# A nanobody against an archaeal molybdopterin synthase sulfur carrier subunit

The starting design is a nanobody (VHH) that sets all three CDR loops against the sulfur carrier subunit of an archaeal molybdopterin synthase, covering the end of a helix and a neighbouring strand.

Target sequence: MNIKIRAFGRYKDLMGKSEIKIKLKKGKTIWDVIDLLTEKYPILEKEKRFIIVSRNHTYASLETKLQDGDVITIFPPIVSGG

Starting nanobody: DVQLVESGGGVVQPGGSLRLSCVASGYGYSIEYGGWYRQAPGKEREKVAHIASNGYIAYADSAKGRFTISRDESKNTVYLQMNSLRPEDTAAYYCRAIGDYELQPYWGQGTLVTVSS

This is the structural model for those sequences.
């Protein structure tokens, strides 16, 4: 499966990139993508539980299974203060 | 095709040193995240060290103070300098890398390190 990852807001700044791609085996989920992302960019590890994700412009849970050609977008939550 | 090739393993006495190298090849491929893992016989694979984008480095407790990870971007190579080696460091050592502008992880075939007493 060919998947694109897009980053918005502070995630774009922390990664230094707005888009990256990955080829994954069938049966992988958005969670698997997030695991790889936080491995490559360890500064994101503390964000892992707060990441908001869309799949093809629709909000999605991390357990969502991926399909070939999916575009996964990650957003920081809009949360002010603690 | 992206390929990671480890080298620098061998047999050394306790207290000795080895430098492991992991060279990446492939059209347009550039290592952005590099890590070293090891697996001793009968044990699970464990992380030893990594060097991530922006130069963030982390070591397993077992490696701190003895091992140093580094990267040479011009040679597309990640190194693990291993000093003060002990018999418990005996394992197959594997490189894991993630390239620039992608999340595709790759593993090398491994290089064997034997520290004999």
């Amino acid at each position: 499966m060919n998947i694109k990852i897009r980053a918005f807001g502070r995630y774009k700044d922390l990664m230094g990139k707005s888009e990256i791609k990955i080829k994954l085996k069938k049966g992988k989920t958005i969670w698997d993508v997030i695991d790889l992302l936080t491995e490559k960019y360890p500064i994101l590890e503390k964000e892992k539980r707060f990441i908001i994700v869309s799949r093809n412009h629709t909000y999605a849970s991390l357990e969502t299974k991926l399909q070939d050609g999916d575009v996964i977008t990650i957003f920081p939550p809009i949360v002010s203060g603690g | 095709d992206v390929q990671l090739v480890e080298s620098g393993g061998g047999v050394v006495q306790p207290g000795g040193s080895l430098r492991l190298s992991c060279v990446a090849s492939g059209y347009g491929y550039s290592i952005e995240y590099g890590g070293w893992y090891r697996q001793a016989p009968g044990k699970e694979r464990e992380k030893v060290a990594h060097i991530a984008s922006n130069g963030y480095i982390a070591y397993a407790d077992s490696a701190k103070g003895r091992f140093t990870i580094s990267r040479d971007e011009s040679k597309n190579t990640v190194y693990l300098q291993m000093n003060s080696l002990r018999p418990e460091d005996t394992a197959a050592y594997y490189c894991r890398a993630i390239g620039d502008y992608e999340l595709q992880p790759y593993w090398g075939q491994g290089t064997l390190v034997t520290v004999s007493s």

Numbering runs sequentially along each chain, with no antibody scheme. All structures are computed, and each change in binding reflects how a structure prediction model rates that variant's interface, with nothing measured.

The nanobody's Glu32, Tyr33, Arg96 and Ile98 gather around target Glu39 and Lys40 on the helix. Its Leu103 lies among hydrophobic side chains between helix and strand, and its Ala52 rests on target Pro42. Each candidate is made from, and compared with, the working design, meaning the best so far.

## CDR3 along the strand, with CDR1 nearby

The first candidate pairs Y33F in CDR1 with Q104E in CDR3. Tyr33 lies against target Glu39 and Lys40 and hydrogen-bonds to the former, while Gln104 touches target Lys23 and bonds to its backbone. The pair is predicted to be harmful. Phe33 keeps the packing, but both hydrogen bonds disappear, and their loss may outweigh a new backbone bond from Tyr101 to target Lys21.

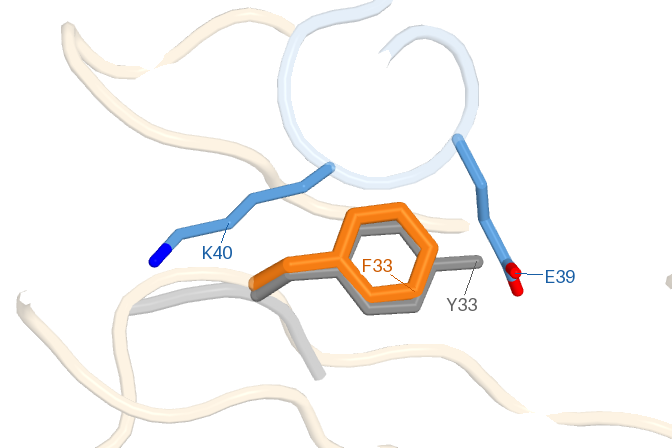
Y33F, with the old side chain in gray, the new one in orange, and target Glu39 and Lys40 in blue. These views use one predicted model apiece and draw its polar contacts as dashes; the description keeps to bonds found in a majority of the models.

L103I alters the CDR3 leucine nestled among target Ile20, Ile22, Leu36, Leu37 and Lys40. By the model, this candidate is less likely to bind. Isoleucine keeps those contacts and also reaches target Ile5, so the contacts do not explain the result.

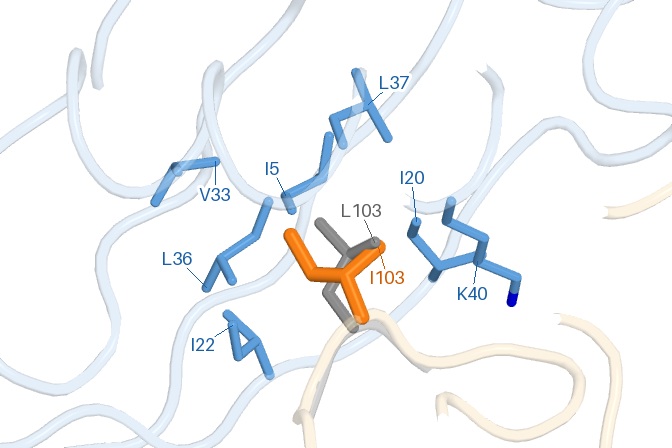
L103I among target Ile5, Ile20, Ile22, Leu36, Leu37 and Lys40.

D100T and Q104T replace Asp100, which forms a salt bridge with target Lys17, and Gln104, beside target Lys23. Together they are predicted to be helpful, and both enter the working design. Thr100 makes backbone hydrogen bonds with target Lys17 and Lys40, and Thr104 retains the bond to target Lys23. Tyr101 eases off target Lys17, while Ser53 gains a backbone bond with target Lys40. The added bonds may more than repay the lost salt bridge.

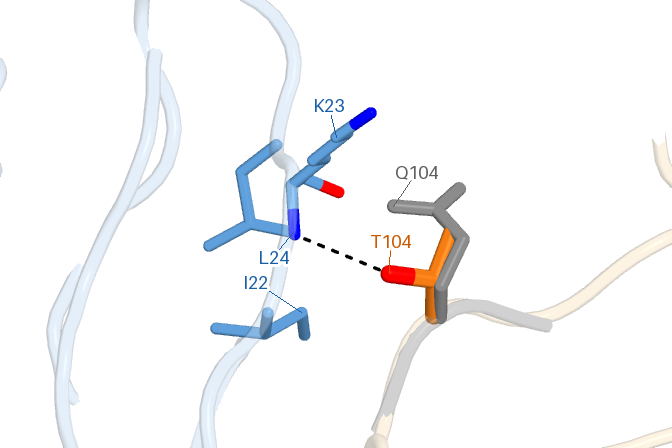
Q104T beside target Ile22, Lys23 and Leu24.

E102D shortens a CDR3 residue that has a backbone hydrogen bond with target Lys40. The model rates the candidate less likely to bind. That bond survives, but neighbouring Leu103 loses touch with target Leu36, suggesting a shift in how the loop sits.

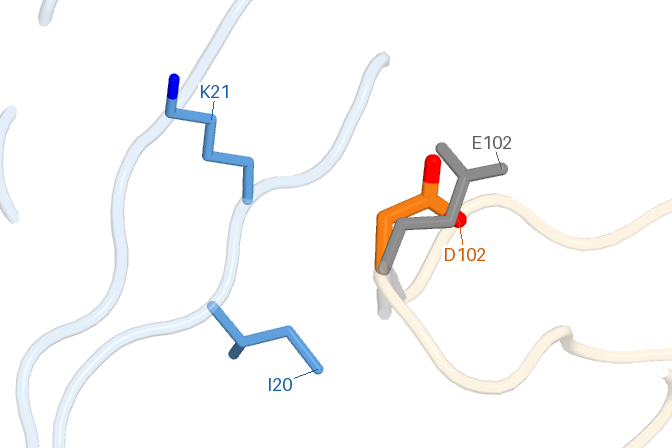
E102D near target Ile20 and Lys21.

## The loops around the helix end

R96E, I98V and Y101F come together in CDR3. Arg96 forms a salt bridge with target Glu39, Ile98 leans on target Glu39 and Lys40, and Tyr101 only grazes target Ile20 and Lys40. The combination is predicted to be very harmful. The model cannot place the nanobody reliably, so new contacts are unknown. Putting an acid opposite target Glu39 is a plausible cause.

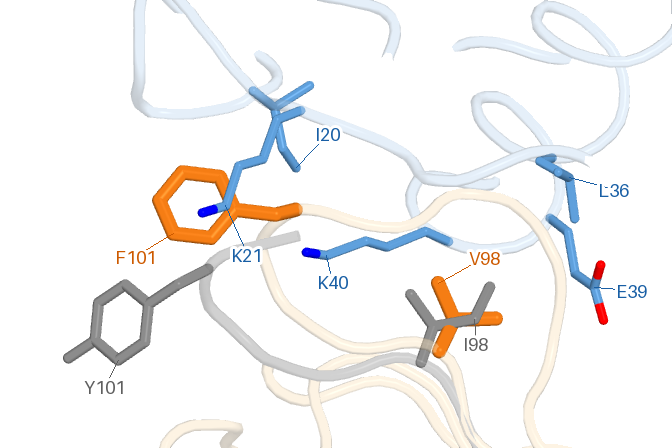
I98V and Y101F laid onto the earlier design's pose, near target Ile20, Glu39 and Lys40.

N54G removes a CDR2 side chain that has no consistent contact with the target. This candidate is more likely to bind, by the model, and becomes the working design. Gly54 makes no lasting contact either, but adjacent Ser53 now presses against target Lys40. Glycine's backbone freedom may let the loop settle closer.

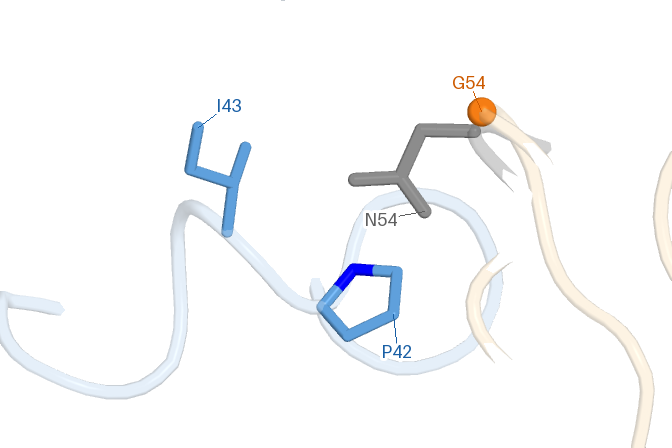
N54G near target Pro42 and Ile43.

I98R and Y101R put arginines in place of Ile98, which rests on target Glu39 and Lys40, and Tyr101, which brushes target Lys17, Ile20, Lys21 and Lys40. The model finds binding far less likely. No dependable pose emerges, perhaps because the added positive charges face a lysine-rich surface.

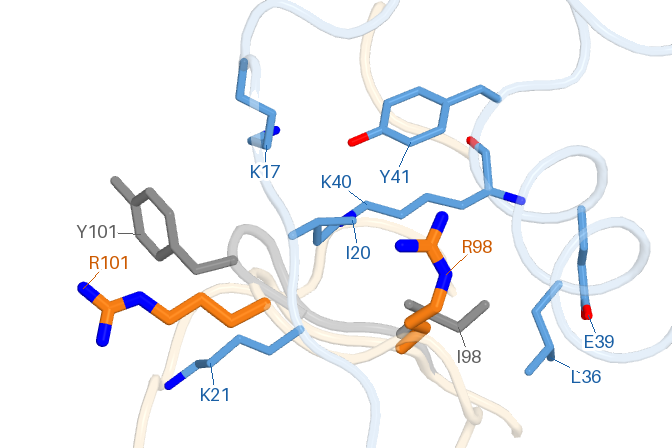
I98R and Y101R laid onto the earlier design's pose, with target Lys17, Lys21, Glu39 and Lys40.

The next candidate carries E32Q in CDR1 and S53D in CDR2. Glu32 forms a salt bridge with target Lys40, and Ser53 touches target Lys40 and Tyr41. These mutations are predicted to be strongly harmful. Gln32 has no steady partner, and Asp53 keeps its backbone bond to target Lys40 but packs only against target Tyr41. Thr100 also loses its bond to target Lys17. The missing salt bridge is a likely contributor, though neither mutation is tested alone.

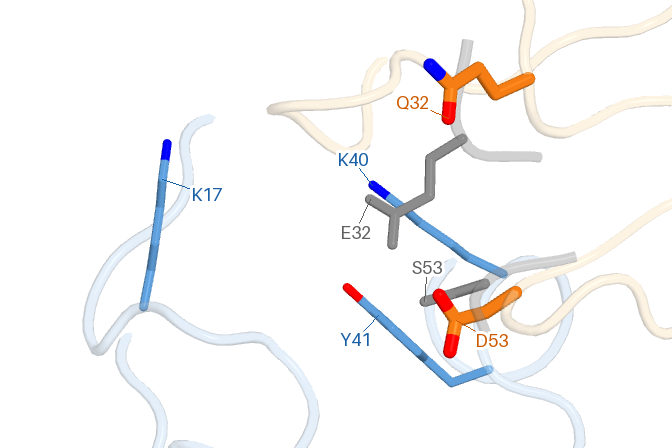
S53D and E32Q with target Lys17, Lys40 and Tyr41.

Y33S removes the CDR1 ring that covers target Glu39 and Lys40 and hydrogen-bonds to the glutamate. The predicted effect is harmful. Ser33 touches only target Lys40. His50 picks up contacts with target Glu39, but Ser53 loses its packing against target Lys40 and Thr100 its bond to target Lys17. Both serine and phenylalanine forfeit tyrosine's hydrogen bond, suggesting that the position needs a hydroxyl with long reach.

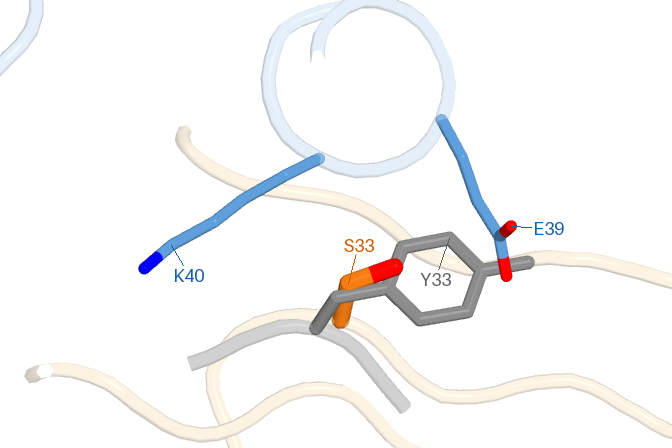
Y33S facing target Glu39 and Lys40.

R96Y exchanges the arginine paired with target Glu39 for a neutral aromatic residue. By the model, the candidate is much less likely to bind. Its placement becomes uncertain. This single mutation shows that the prediction depends on Arg96, probably through its charge pairing.

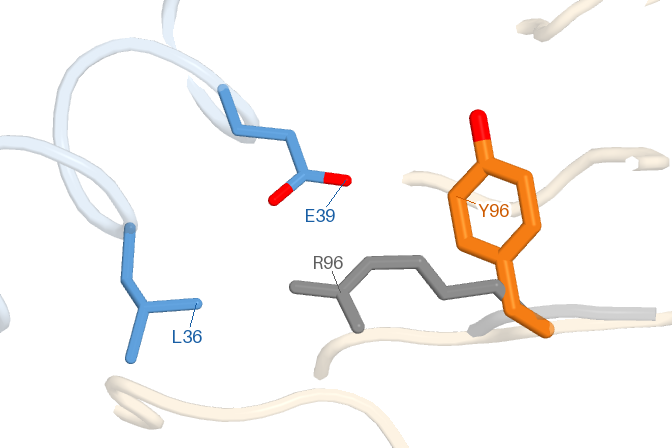
R96Y laid onto the earlier design's pose, beside target Leu36 and Glu39.

## CDR3 and the CDR2 edge

Y101W, L103R and P105G change the later part of CDR3. Tyr101 skims the target, Leu103 sits against target Ile22, Leu36, Leu37 and Lys40, and Pro105 meets target Leu36. The set is predicted to be very harmful. There is no trustworthy pose to inspect, but a charge in the hydrophobic patch and a more flexible loop could both contribute.

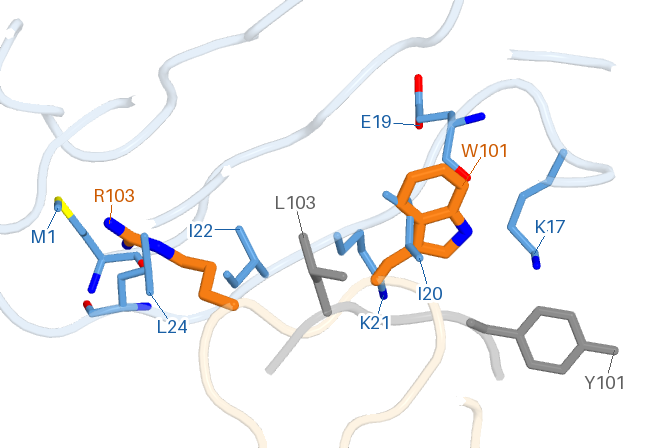
L103R and Y101W laid onto the earlier design's pose, near target Lys17, Ile20, Lys21 and Ile22.

Y56R, R96T and I98D span CDR2 and CDR3. Tyr56 rests on target Pro42, Arg96 pairs with target Glu39, and Ile98 contacts target Glu39 and Lys40. Binding is far less likely, according to the model. The complex has no well-defined arrangement. Removing the arginine while adding an acid nearby may turn attraction to target Glu39 into repulsion.

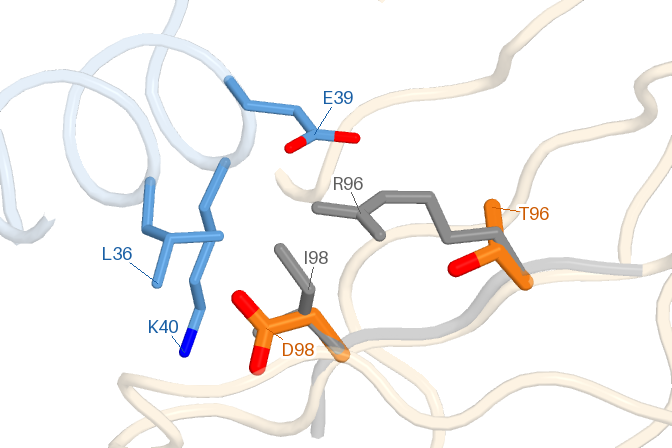
I98D and R96T laid onto the earlier design's pose, with target Leu36, Glu39 and Lys40.

Another candidate combines G55D, T100K and T104Q. Gly55 in CDR2 has no regular target partner, Thr100 makes backbone bonds with target Lys17 and Lys40, and Thr104 bonds to the backbone of target Lys23. The mutations are predicted to be helpful and pass into the working design. Asp55 has no steady contact, Lys100 just grazes target Lys40, and the restored Gln104 keeps the bond to target Lys23. Tyr101 now meets target Gly16, while Ile98 loses contact with target Glu39, and Leu103 with target Lys21 and Ile22. These contacts do not account for the gain.

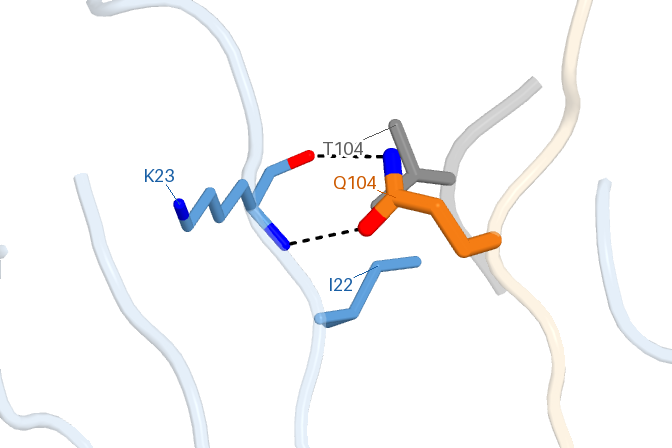
T104Q next to target Ile22 and Lys23.

P105N replaces the proline lying against target Leu36. The model makes this candidate much less likely to bind. Asn105 hardly reaches that leucine. Elsewhere, Glu32 loses its salt bridge and Ser53 its packing with target Lys40, and Leu103 trades target Ile20 for Ile5. Framework Lys47 gains a salt bridge to target Glu39, and Lys100 a backbone bond to target Lys40. Such widespread changes suggest that proline's rigid ring holds CDR3 in shape.

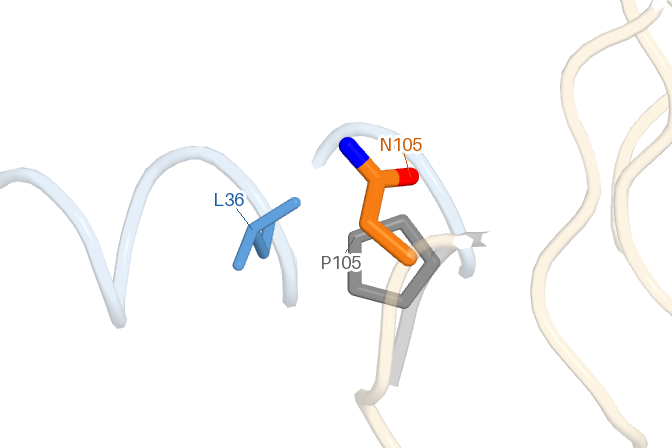
P105N beside target Leu36.

R96N and I98G shorten Arg96, the salt-bridge partner of target Glu39, and strip the side chain from Ile98, which touches target Lys40. The pair is predicted to be severely harmful. The model finds no convincing placement, consistent with losing both charge pairing and packing at the helix.

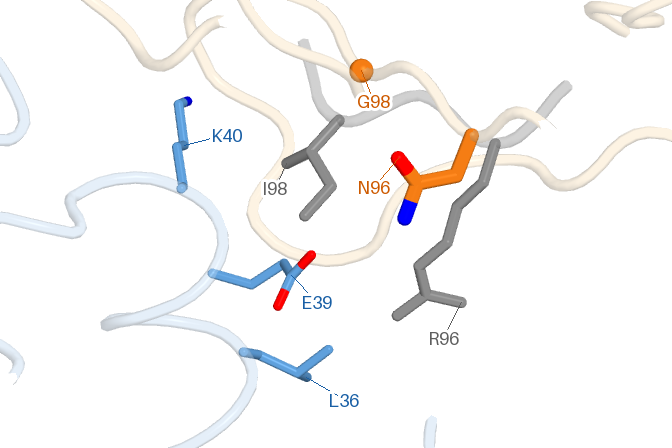
R96N and I98G with target Leu36, Glu39 and Lys40.

S53D, R96N and Q104M affect Ser53 against target Lys40 and Tyr41, Arg96 at target Glu39, and Gln104 at target Lys23. This candidate is far less likely to bind, by the model. Its pose is unresolved. Losing Arg96 may be sufficient, since every candidate lacking it fares similarly.

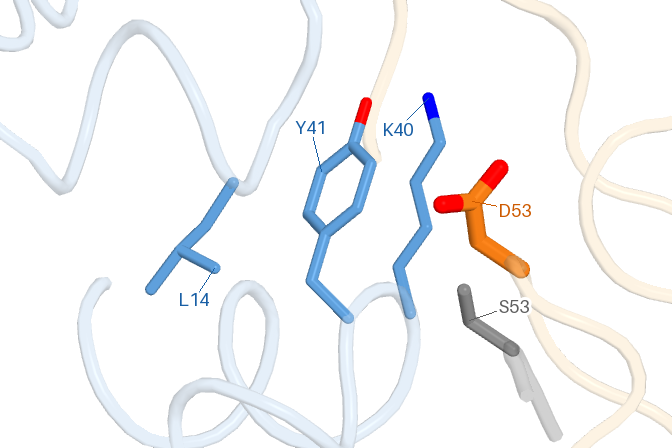
S53D near target Leu14, Lys40 and Tyr41.

S53V replaces the serine that touches target Lys40 and Tyr41 and shares a backbone hydrogen bond with that lysine. It is predicted to be harmless, with binding about as likely as before, and the working design keeps serine. Valine makes the same contacts, so the hydroxyl appears dispensable.

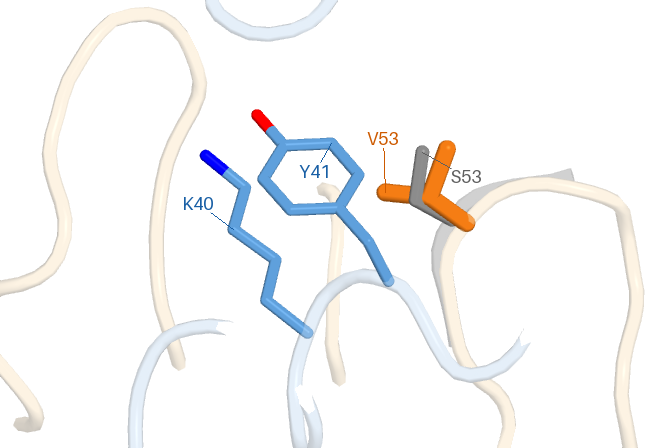
S53V against target Lys40 and Tyr41.

## The whole interface

The best design differs from the start by N54G, G55D and D100K, with position 104 back at glutamine. By the model, it is far more likely to bind than the starting design, and its interface is confidently predicted.

Final nanobody: DVQLVESGGGVVQPGGSLRLSCVASGYGYSIEYGGWYRQAPGKEREKVAHIASGDYIAYADSAKGRFTISRDESKNTVYLQMNSLRPEDTAAYYCRAIGKYELQPYWGQGTLVTVSS

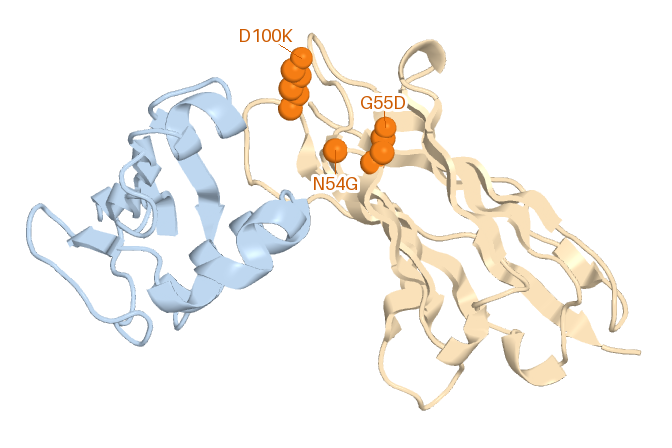
The final complex, with the target in pale blue, the nanobody in pale orange, and side chains that differ from the start as orange spheres.

The predictions favor a binder that surrounds target Glu39 and Lys40 with complementary charge and close packing. Single mutations support a long, positive Arg96 and a hydrogen-bonding aromatic Tyr33. An acidic Glu32 and a hydrophobic Ile98 also appear useful, though that evidence comes from combined mutations. Further along CDR3, the model prefers Glu102 and Leu103 even to their close relatives, and strongly prefers a rigid Pro105 to asparagine against target Leu36.

The room for change lies at the margins: position 53 takes serine or valine, 54 favors glycine, and 55, 100 and 104 vary within helpful combinations. The predictions argue against replacing Arg96, and less directly against charged residues at 98 or 103 and aspartate at 53.